Q: My target is a bacterial polymerase nucleotidyl transferase domain-containing protein, and my binder is a nanobody.

Target: MTLTIVNDTLKTILARLKRELKNHYGDRLKQLIMFGSQARGDAHPDSDIDVLVVLKGEVNASEEIEKTGFIIASLSLEKDSVISCIFMDEYRFIHRSGPLLRNIRKEGIIL

Starting design: ELQLVESGGGLVQAGGSLTVSCAASGFSVRLAYLHWSRQAPGKERELVATIDIFGDTNYADTVKGRFTISRDNAKNTLYLQMNSLKPEDTAMYYCAREVPFGDGPDYWGQGTQVTVSG

Co-folded model of the target and the binder:
């Protein structure tokens, strides 16, 4: 059976990432958004998969990276892809300005 | 430029079936969160069906079991198959693409009219 070979590799990675992060955060996970070259459709074969993780409540980015590091590292190794996550609280995502967030709000893909 | 063009509407008898289509350009339906909405005269626009990038679908209770949302990535087209149509399904049908934290989709098509007589 070759059904797994016909699956979109990017979608498989993103589905696994969403499931693992939802298991870890529960209701605290407000939104997952893919951004960057993958979201724009101009990704190169070696492009990272960039994901914004929007969480309820206060966010210490380095703490969240440590807590989820094994999830991200395991997926990256299993799928031979570099997954890069940015963690942000919901208030900052809604109210903060700047080129990155403006692009994510415009071009991001809701997971 | 991002564009969505609905088609396939028309007059159909109650109990009948109809498929409406939404041709997309300027983006890929493969990596999009898409939906169909409808608006009957004098009523607010209501969400009918959604499909996320993973293929997971959701439906309004009023159409569940009768309508099916799908997409064809090769044709870059979104579909709504409508079965067991009722006069209350009469409306202008719109497809749209969702974006993060928007007040709804950034772009709506022009709509396609579905009229159910009966």
């Amino acid at each position: 059976m070759t059904l797994t070979i016909v699956n979109d590799t990017l979608k498989t990675i993103l589905a696994r990432l969403k499931r693992e992060l939802k298991n870890h955060y529960g209701d605290r996970l407000k939104q997952l958004i893919m951004f960057g070259s993958q979201a724009r459709g101009d990704a190169h074969p070696d492009s990272d998969i960039d994901v914004l993780v929007v969480l309820k409540g206060e966010v210490n980015a380095s703490e969240e990276i440590e807590k989820t590091g094994f999830i991200i590292a395991s997926l990256s190794l299993e799928k031979d892809s570099v997954i890069s996550c940015i963690f942000m609280d919901e208030y900052r995502f809604i109210h903060r300005s700047g080129p990155l967030l403006r692009n994510i709000r415009k071009e991001g893909i809701i997971l | 430029e991002l564009q969505l063009v609905e088609s396939g509407g028309g007059l159909v008898q109650a109990g009948g079936s109809l498929t409406v289509s939404c041709a997309a350009s300027g983006f890929s339906v493969r990596l999009a969160y898409l939906h169909w909405s409808r608006q009957a005269p004098g009523k607010e626009r209501e969400l009918v069906a959604t499909i996320d990038i993973f293929g997971d679908t959701n439906y309004a209770d009023t159409v569940k079991g009768r309508f099916t949302i799908s997409r064809d990535n090769a044709k870059n087209t979104l579909y709504l198959q409508m079965n067991s149509l009722k006069p209350e399904d009469t409306a202008m049908y719109y497809c749209a693409r969702e974006v993060p934290f928007g007040d709804g989709p950034d772009y709506w098509g022009q709509g396609t009219q579905v009229t159910v007589s009966g």

How does the nanobody sit?

A: These structures and outcomes are model predictions, so experiments might show something different. Numbering runs sequentially along each chain, without an antibody scheme.

In CDR1, Arg30 forms a salt bridge with target Asp8 and a backbone hydrogen bond to target Lys11. Leu31 rests against target Leu10 and Lys11, and Tyr33 against target Ile110. In CDR2, Ile53 touches target Ile109 and bonds through its backbone to target Lys11, while Phe54 covers target Leu14, Ala15 and Leu111. In CDR3, Glu98 meets target Ile110, Pro100 nestles among target Ile33, Arg105, Gly108 and Ile110, and Phe101 touches target Ile94. Framework Arg71 lies near the like charge of target Lys11.

Each candidate is compared with the parent, meaning the best design so far, and all mutations are in the binder.

Q: Is binding enhanced by Pro100→Asp?

A: No, it is predicted to be greatly diminished. Proline's compact ring fits a largely nonpolar patch around target Ile33 and Ile110, whereas this candidate has no reliable placement. Burying a carboxylate there is probably costly, and the loop may lose useful rigidity.

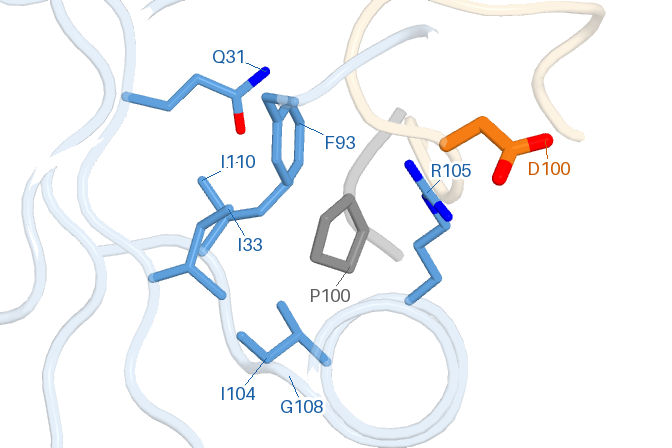
Pro100→Asp, with the old side chain gray, the new one orange, and target residues including Ile33, Arg105 and Ile110 blue. In every panel, a dashed line is a polar contact in that particular model; the text goes by what most predictions agree on, which may be fewer bonds.

Q: Is Phe54→Asn worth synthesizing for tighter binding?

A: No, it is expected to bind far worse. No convincing complex emerges, plausibly because a small polar amide cannot replace the ring covering target Leu14, Ala15 and Leu111.

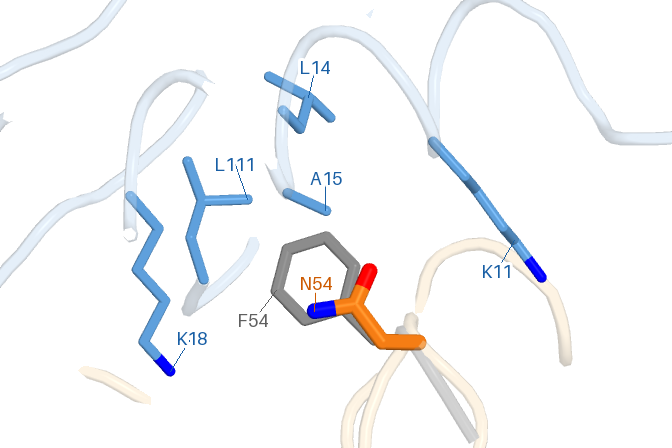
Phe54→Asn beside target Leu14, Ala15 and Leu111.

Q: What does Arg30→Phe + Val99→Leu + Pro100→Asp do to binding?

A: It sharply weakens predicted binding, leaving the pose uncertain. Phenylalanine cannot keep the salt bridge to target Asp8, while binder Val99 has little contact to lose. Pro100→Asp is very damaging alone, so the other two cannot be judged.

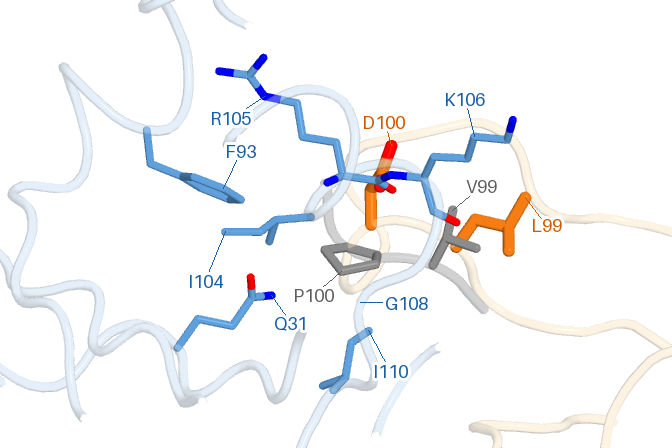
Pro100→Asp and Val99→Leu near target Arg105, Lys106 and Ile110.

Q: Should Arg30→Lys + Ile53→Gln + Phe54→Trp bind worse than the parent?

A: Yes, far worse by prediction, with no dependable pose. Lysine keeps the charge that pairs with target Asp8, but glutamine brings polarity beside target Ile109, and tryptophan may be too bulky near target Leu14. Any of them could contribute.

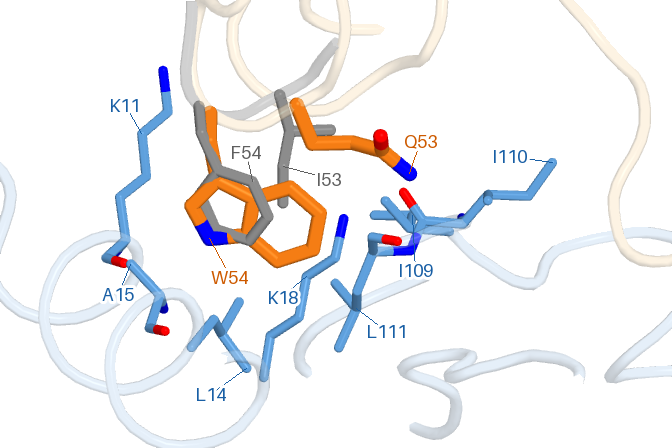
Phe54→Trp and Ile53→Gln near target Lys11, Leu14 and Ile109.

Q: Would Asp103→Ala disrupt binding?

A: No, it enhances predicted binding. The aspartate has no stable partner, whereas alanine settles against target Arg105, suggesting that a small neutral group fits better despite the positive charge nearby. Binder Arg30 also gains packing against target Asn7 and Lys11. This becomes the parent.

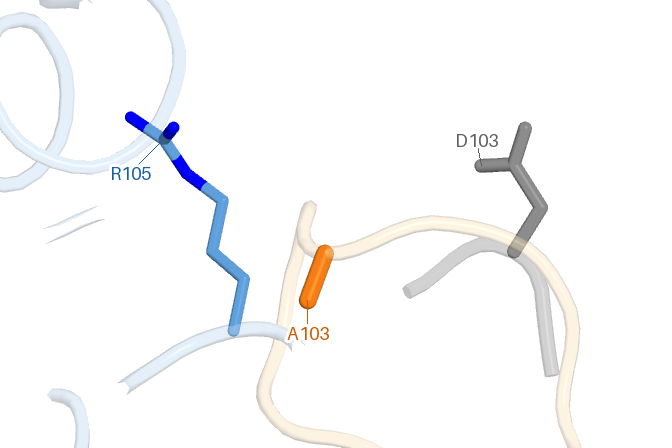
Asp103→Ala beside target Arg105.

Q: Is binding enhanced by Glu98→Ile?

A: No, modelled binding is diminished. Glutamate lies against target Ile110, which the shorter, branched isoleucine only grazes, and binder Arg30 loses its new packing. Extra hydrophobicity probably offers little without the reach to use it.

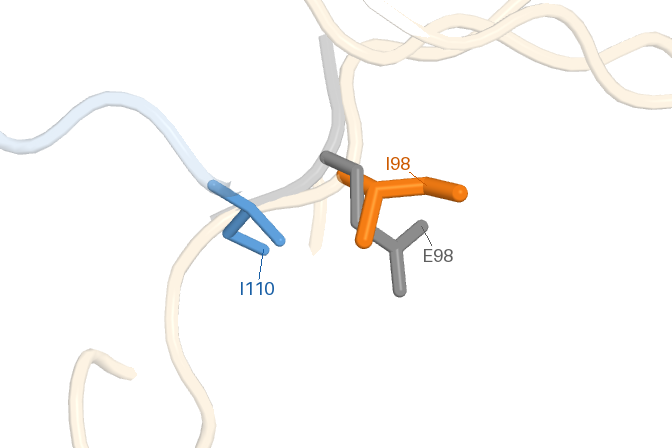
Glu98→Ile beside target Ile110.

Q: Is Pro100→Met worth making for tighter binding?

A: No, it is predicted to bind far worse. The parent's proline touches target Ile33, Phe93 and Gly108, but this candidate cannot be placed reliably. Since methionine and aspartate both fare badly, proline's shape or backbone restraint probably matters beyond being nonpolar.

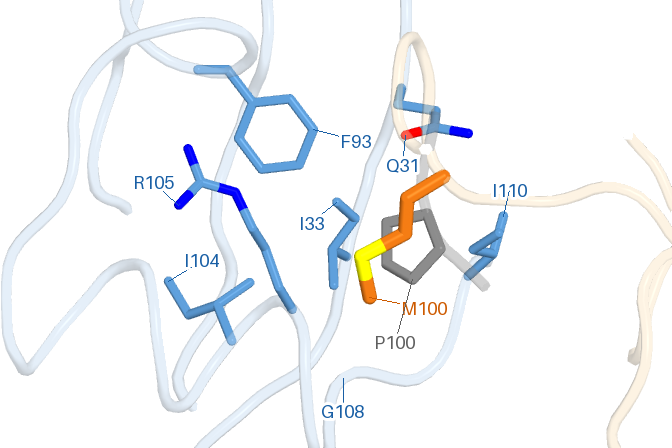
Pro100→Met among target Ile33, Phe93 and Gly108.

Q: What does Phe101→Ala do?

A: Nothing notable; computed binding holds steady, and the parent stays. Alanine gives up target Lys30 but keeps the backbone hydrogen bond to target Gln31 and touches target Phe93 and Ile94. The ring seems dispensable, though new salt bridges from binder Asp52 and Asp56 to target Lys18 and Arg19 may compensate.

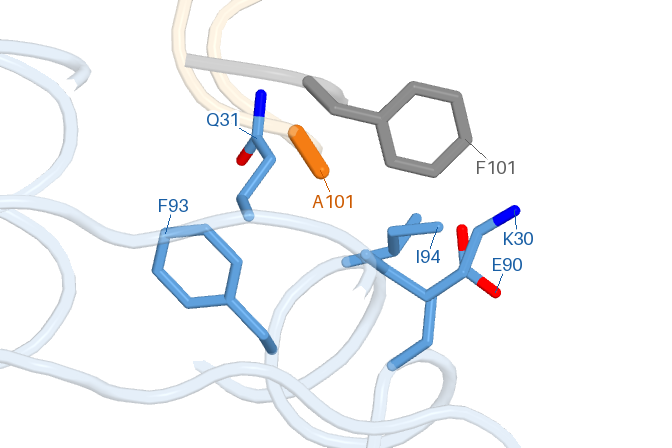
Phe101→Ala near target Gln31, Phe93 and Ile94.

Q: Should Arg97→Tyr bind worse than the parent?

A: Yes, it is expected to bind worse. Arginine skims target Glu107, Gly108 and Ile109, while tyrosine finds no lasting contact. Lost attraction to that glutamate may matter, as may the loss of binder Arg30's backbone bond to target Lys11.

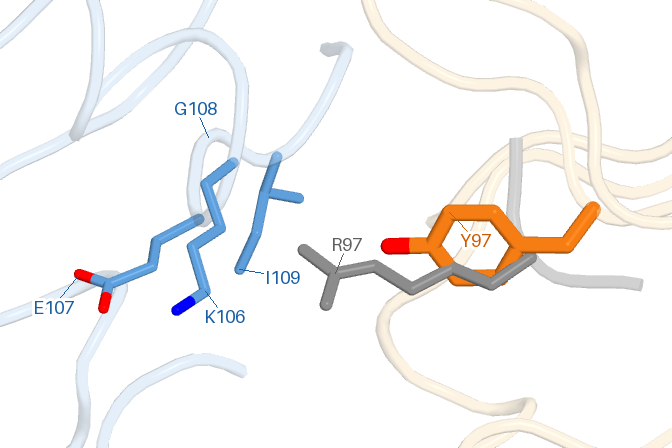
Arg97→Tyr near target Glu107, Gly108 and Ile109.

Q: Would Tyr107→Asp disrupt binding?

A: No, predicted binding improves, and the mutation is carried forward. Local contacts do not explain it: tyrosine only brushes target Lys106, and aspartate has no steady partner. Elsewhere, binder Arg30 trades contacts with target Asn7 and Lys11 for hydrogen bonds to the backbone of target Ile5 and Val6.

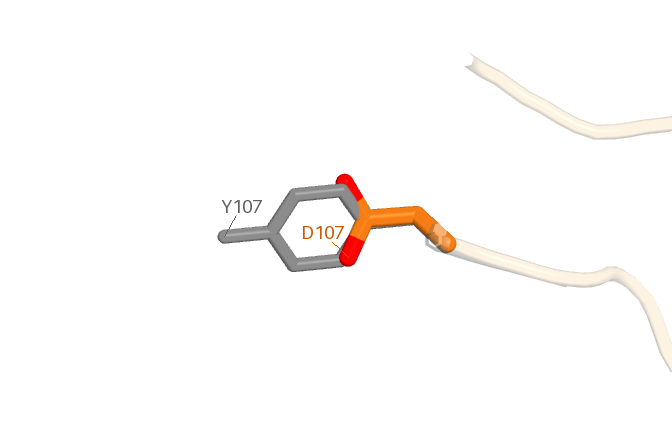
Tyr107→Asp, with no target residue close enough to draw.

Q: Is binding enhanced by Tyr33→Val + Ile53→His + Phe54→Leu?

A: No, modelled binding drops steeply, and the nanobody sits differently. Position 33 moves from target Ile110 to Leu3 and Ile109, histidine bonds to the backbone of target Ala39, and leucine leaves the patch around target Leu14. The new contacts apparently cannot replace the old arrangement.

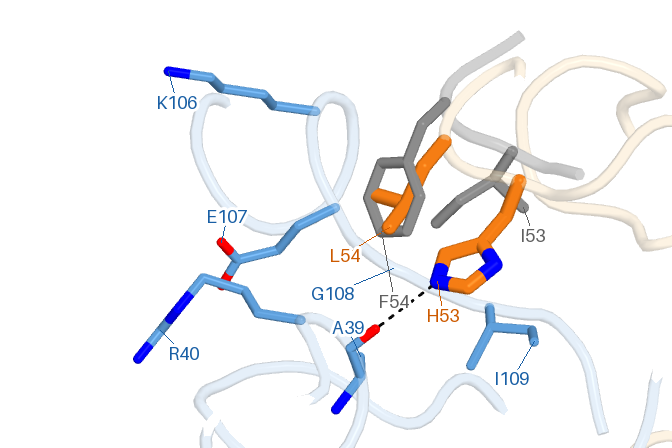
Ile53→His and Phe54→Leu near target Ala39, Arg40 and Ile109.

Q: Is Ala103→Leu worth synthesizing?

A: No, it is predicted to bind far worse. Leucine keeps alanine's contact with target Arg105 and adds target Phe93 and Ile104, but binder Glu98, Pro100 and Phe101 lose contacts with target Gln31, Arg105 and Phe93, respectively. The larger side chain may displace its own neighbors.

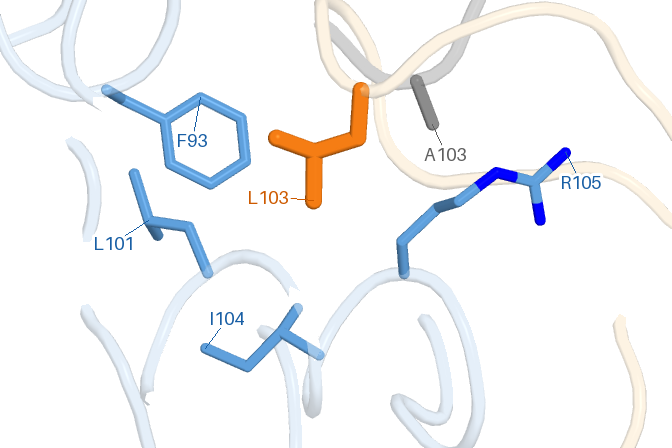
Ala103→Leu among target Phe93, Ile104 and Arg105.

Q: What does Gly102→Leu do to binding?

A: It greatly weakens computed binding. Leucine presses against target Ile94, which glycine hardly reaches, but CDR1 loses contacts with target Ile5 and Val6. Glycine may allow a loop shape that leucine cannot adopt.

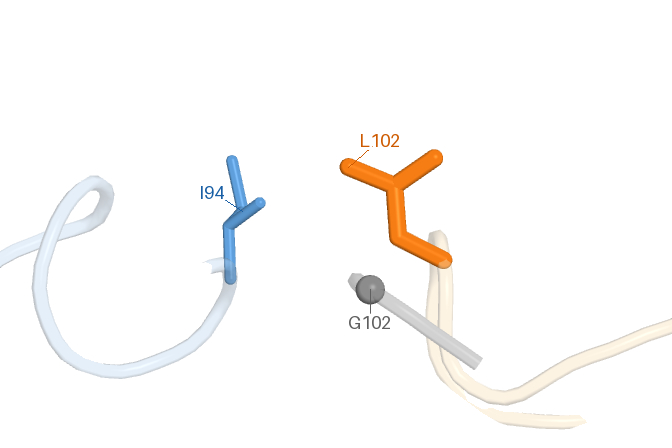
Gly102→Leu beside target Ile94.

Q: Should Leu31→Val + Gly102→Asp + Ala103→Asp bind worse than the parent?

A: Yes, far worse in the predictions, with no trustworthy pose. It shortens the side chain touching target Ile5 and Val6, replaces the flexible glycine, and undoes the favorable alanine beside target Arg105. Their shares of the loss cannot be separated.

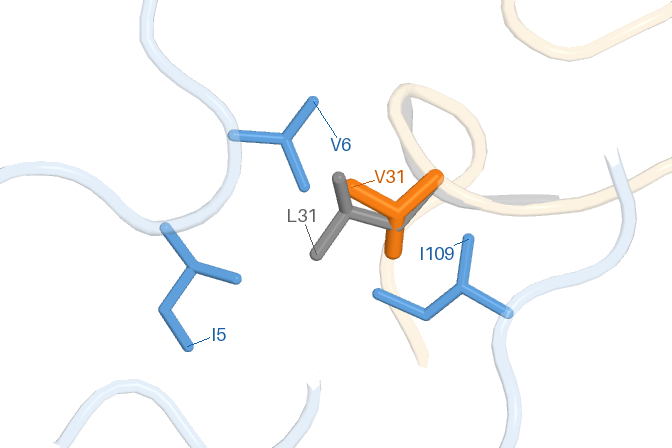
Leu31→Val near target Ile5, Val6 and Ile109.

Q: Would Tyr33→Asn + Ile53→Tyr + Glu98→Ile disrupt binding?

A: No, it enhances predicted binding and becomes the parent. Asparagine swaps packing against target Ile110 for a hydrogen bond to that residue's backbone. Binder Tyr53 keeps target Ile109 and extends to target Lys11, Leu14, Met34 and Leu111. Binder Ile98 loses glutamate's hydrogen bond to target Gln31 and is unfavorable alone in an earlier parent, so the other two plausibly supply the gain, though neither is tested separately.

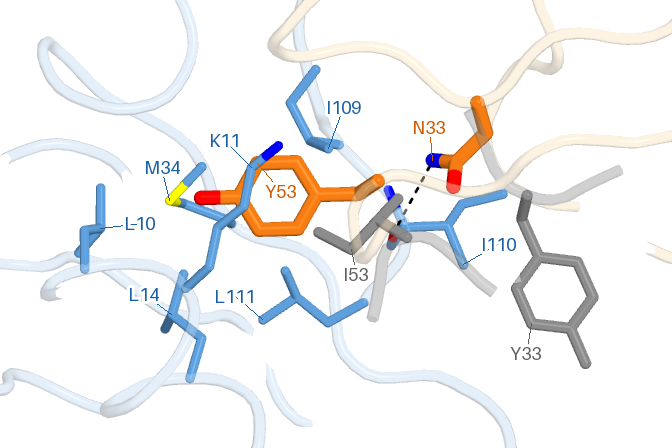
Ile53→Tyr and Tyr33→Asn among target Leu14, Met34, Ile109 and Ile110.

Q: Is binding enhanced by Phe54→Tyr?

A: No, predicted binding is essentially unaltered, so phenylalanine stays. Tyrosine retains target Ala15 and Leu111, though not Lys11 and Leu14. A ring of similar size seems sufficient, with no evident benefit from the hydroxyl.

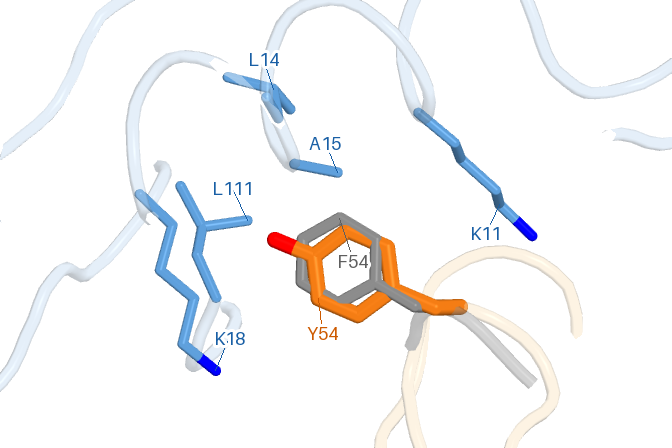
Phe54→Tyr beside target Leu14, Ala15 and Leu111.

Q: Is Phe54→Leu worth making for tighter binding?

A: No, it is expected to bind far worse. Leucine touches target Lys11 but loses Leu14, Ala15 and Leu111, and binder Tyr53 loses its hold on target Lys11. This patch seems to need a flat ring's coverage as well as hydrophobicity.

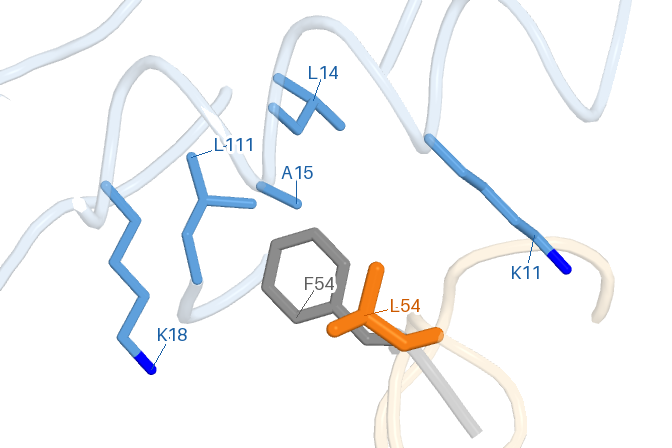
Phe54→Leu beside target Lys11, Leu14 and Leu111.

Q: What does Leu31→Met + Tyr53→Val + Phe54→Ile do?

A: It weakens modelled binding severely. Methionine makes firmer contact with target Ile109, but binder Val53 keeps only that same residue, and binder Ile54 only target Ala15. Removing both rings probably leaves much of the nonpolar patch uncovered.

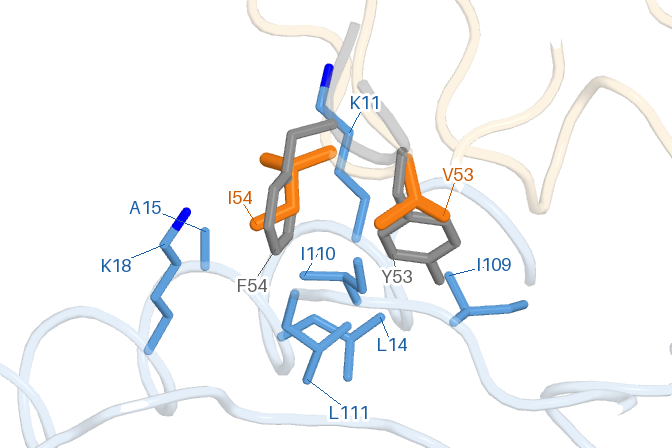
Tyr53→Val and Phe54→Ile near target Leu14, Ala15 and Ile109.

Q: Should Asn33→Trp bind worse than the parent?

A: Yes, it is predicted to be far worse. Tryptophan leans on target Ile110 but gives up the hydrogen bond to its backbone, while binder Arg30 and Phe54 lose contacts with target Lys11. Both the missing bond and the added bulk may contribute.

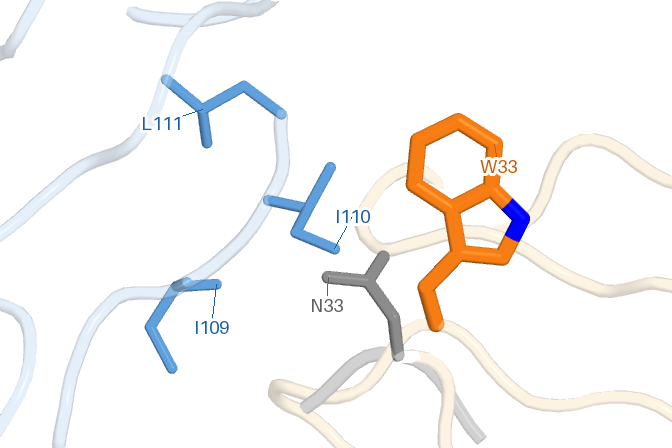
Asn33→Trp beside target Ile109, Ile110 and Leu111.

Q: Which design ranks best overall?

A: The one carrying Tyr33→Asn + Ile53→Tyr + Glu98→Ile + Asp103→Ala + Tyr107→Asp, which is predicted to bind far better than the start.

Its sequence: ELQLVESGGGLVQAGGSLTVSCAASGFSVRLANLHWSRQAPGKERELVATIDYFGDTNYADTVKGRFTISRDNAKNTLYLQMNSLKPEDTAMYYCARIVPFGAGPDDWGQGTQVTVSG

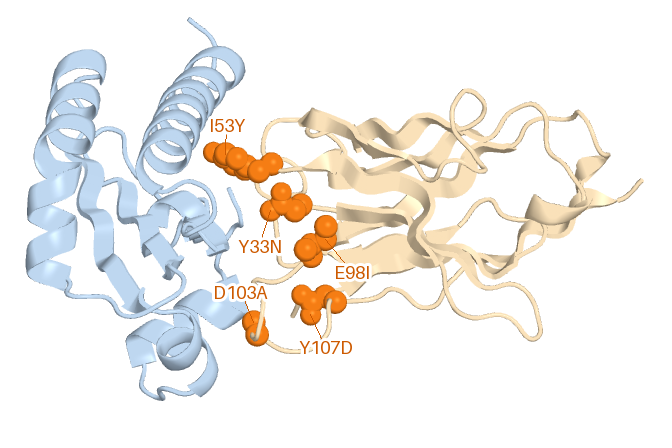
The whole final complex, with the target pale blue, the binder pale orange, and side chains that differ from the start as orange spheres.

Q: What does this target want from a binder?

A: The predictions favor aromatic coverage by CDR2 of the patch around target Leu14, Ala15, Met34 and Leu111. That means phenylalanine or tyrosine at binder position 54, beside tyrosine at 53. The latter is supported only in combination with Ile98 and Asn33, whose amide bonds to the backbone of target Ile110.

In CDR3, they favor Pro100 against target Ile33 and Phe93, a flexible Gly102, a small neutral Ala103 against target Arg105, and Arg97, which ends up bonded to the backbone of target Lys106. Binder Asp107 is favored without a direct contact to explain it. Binder Phe101 makes broad contact, yet alanine does about as well in an earlier parent.

They disfavor replacing Pro100, putting leucine or asparagine at 54, and adding bulk with tryptophan at 33 or leucine at 102 or 103. A larger side chain can gain contacts of its own while costing others across the interface, so each mutation needs judging by the whole predicted complex.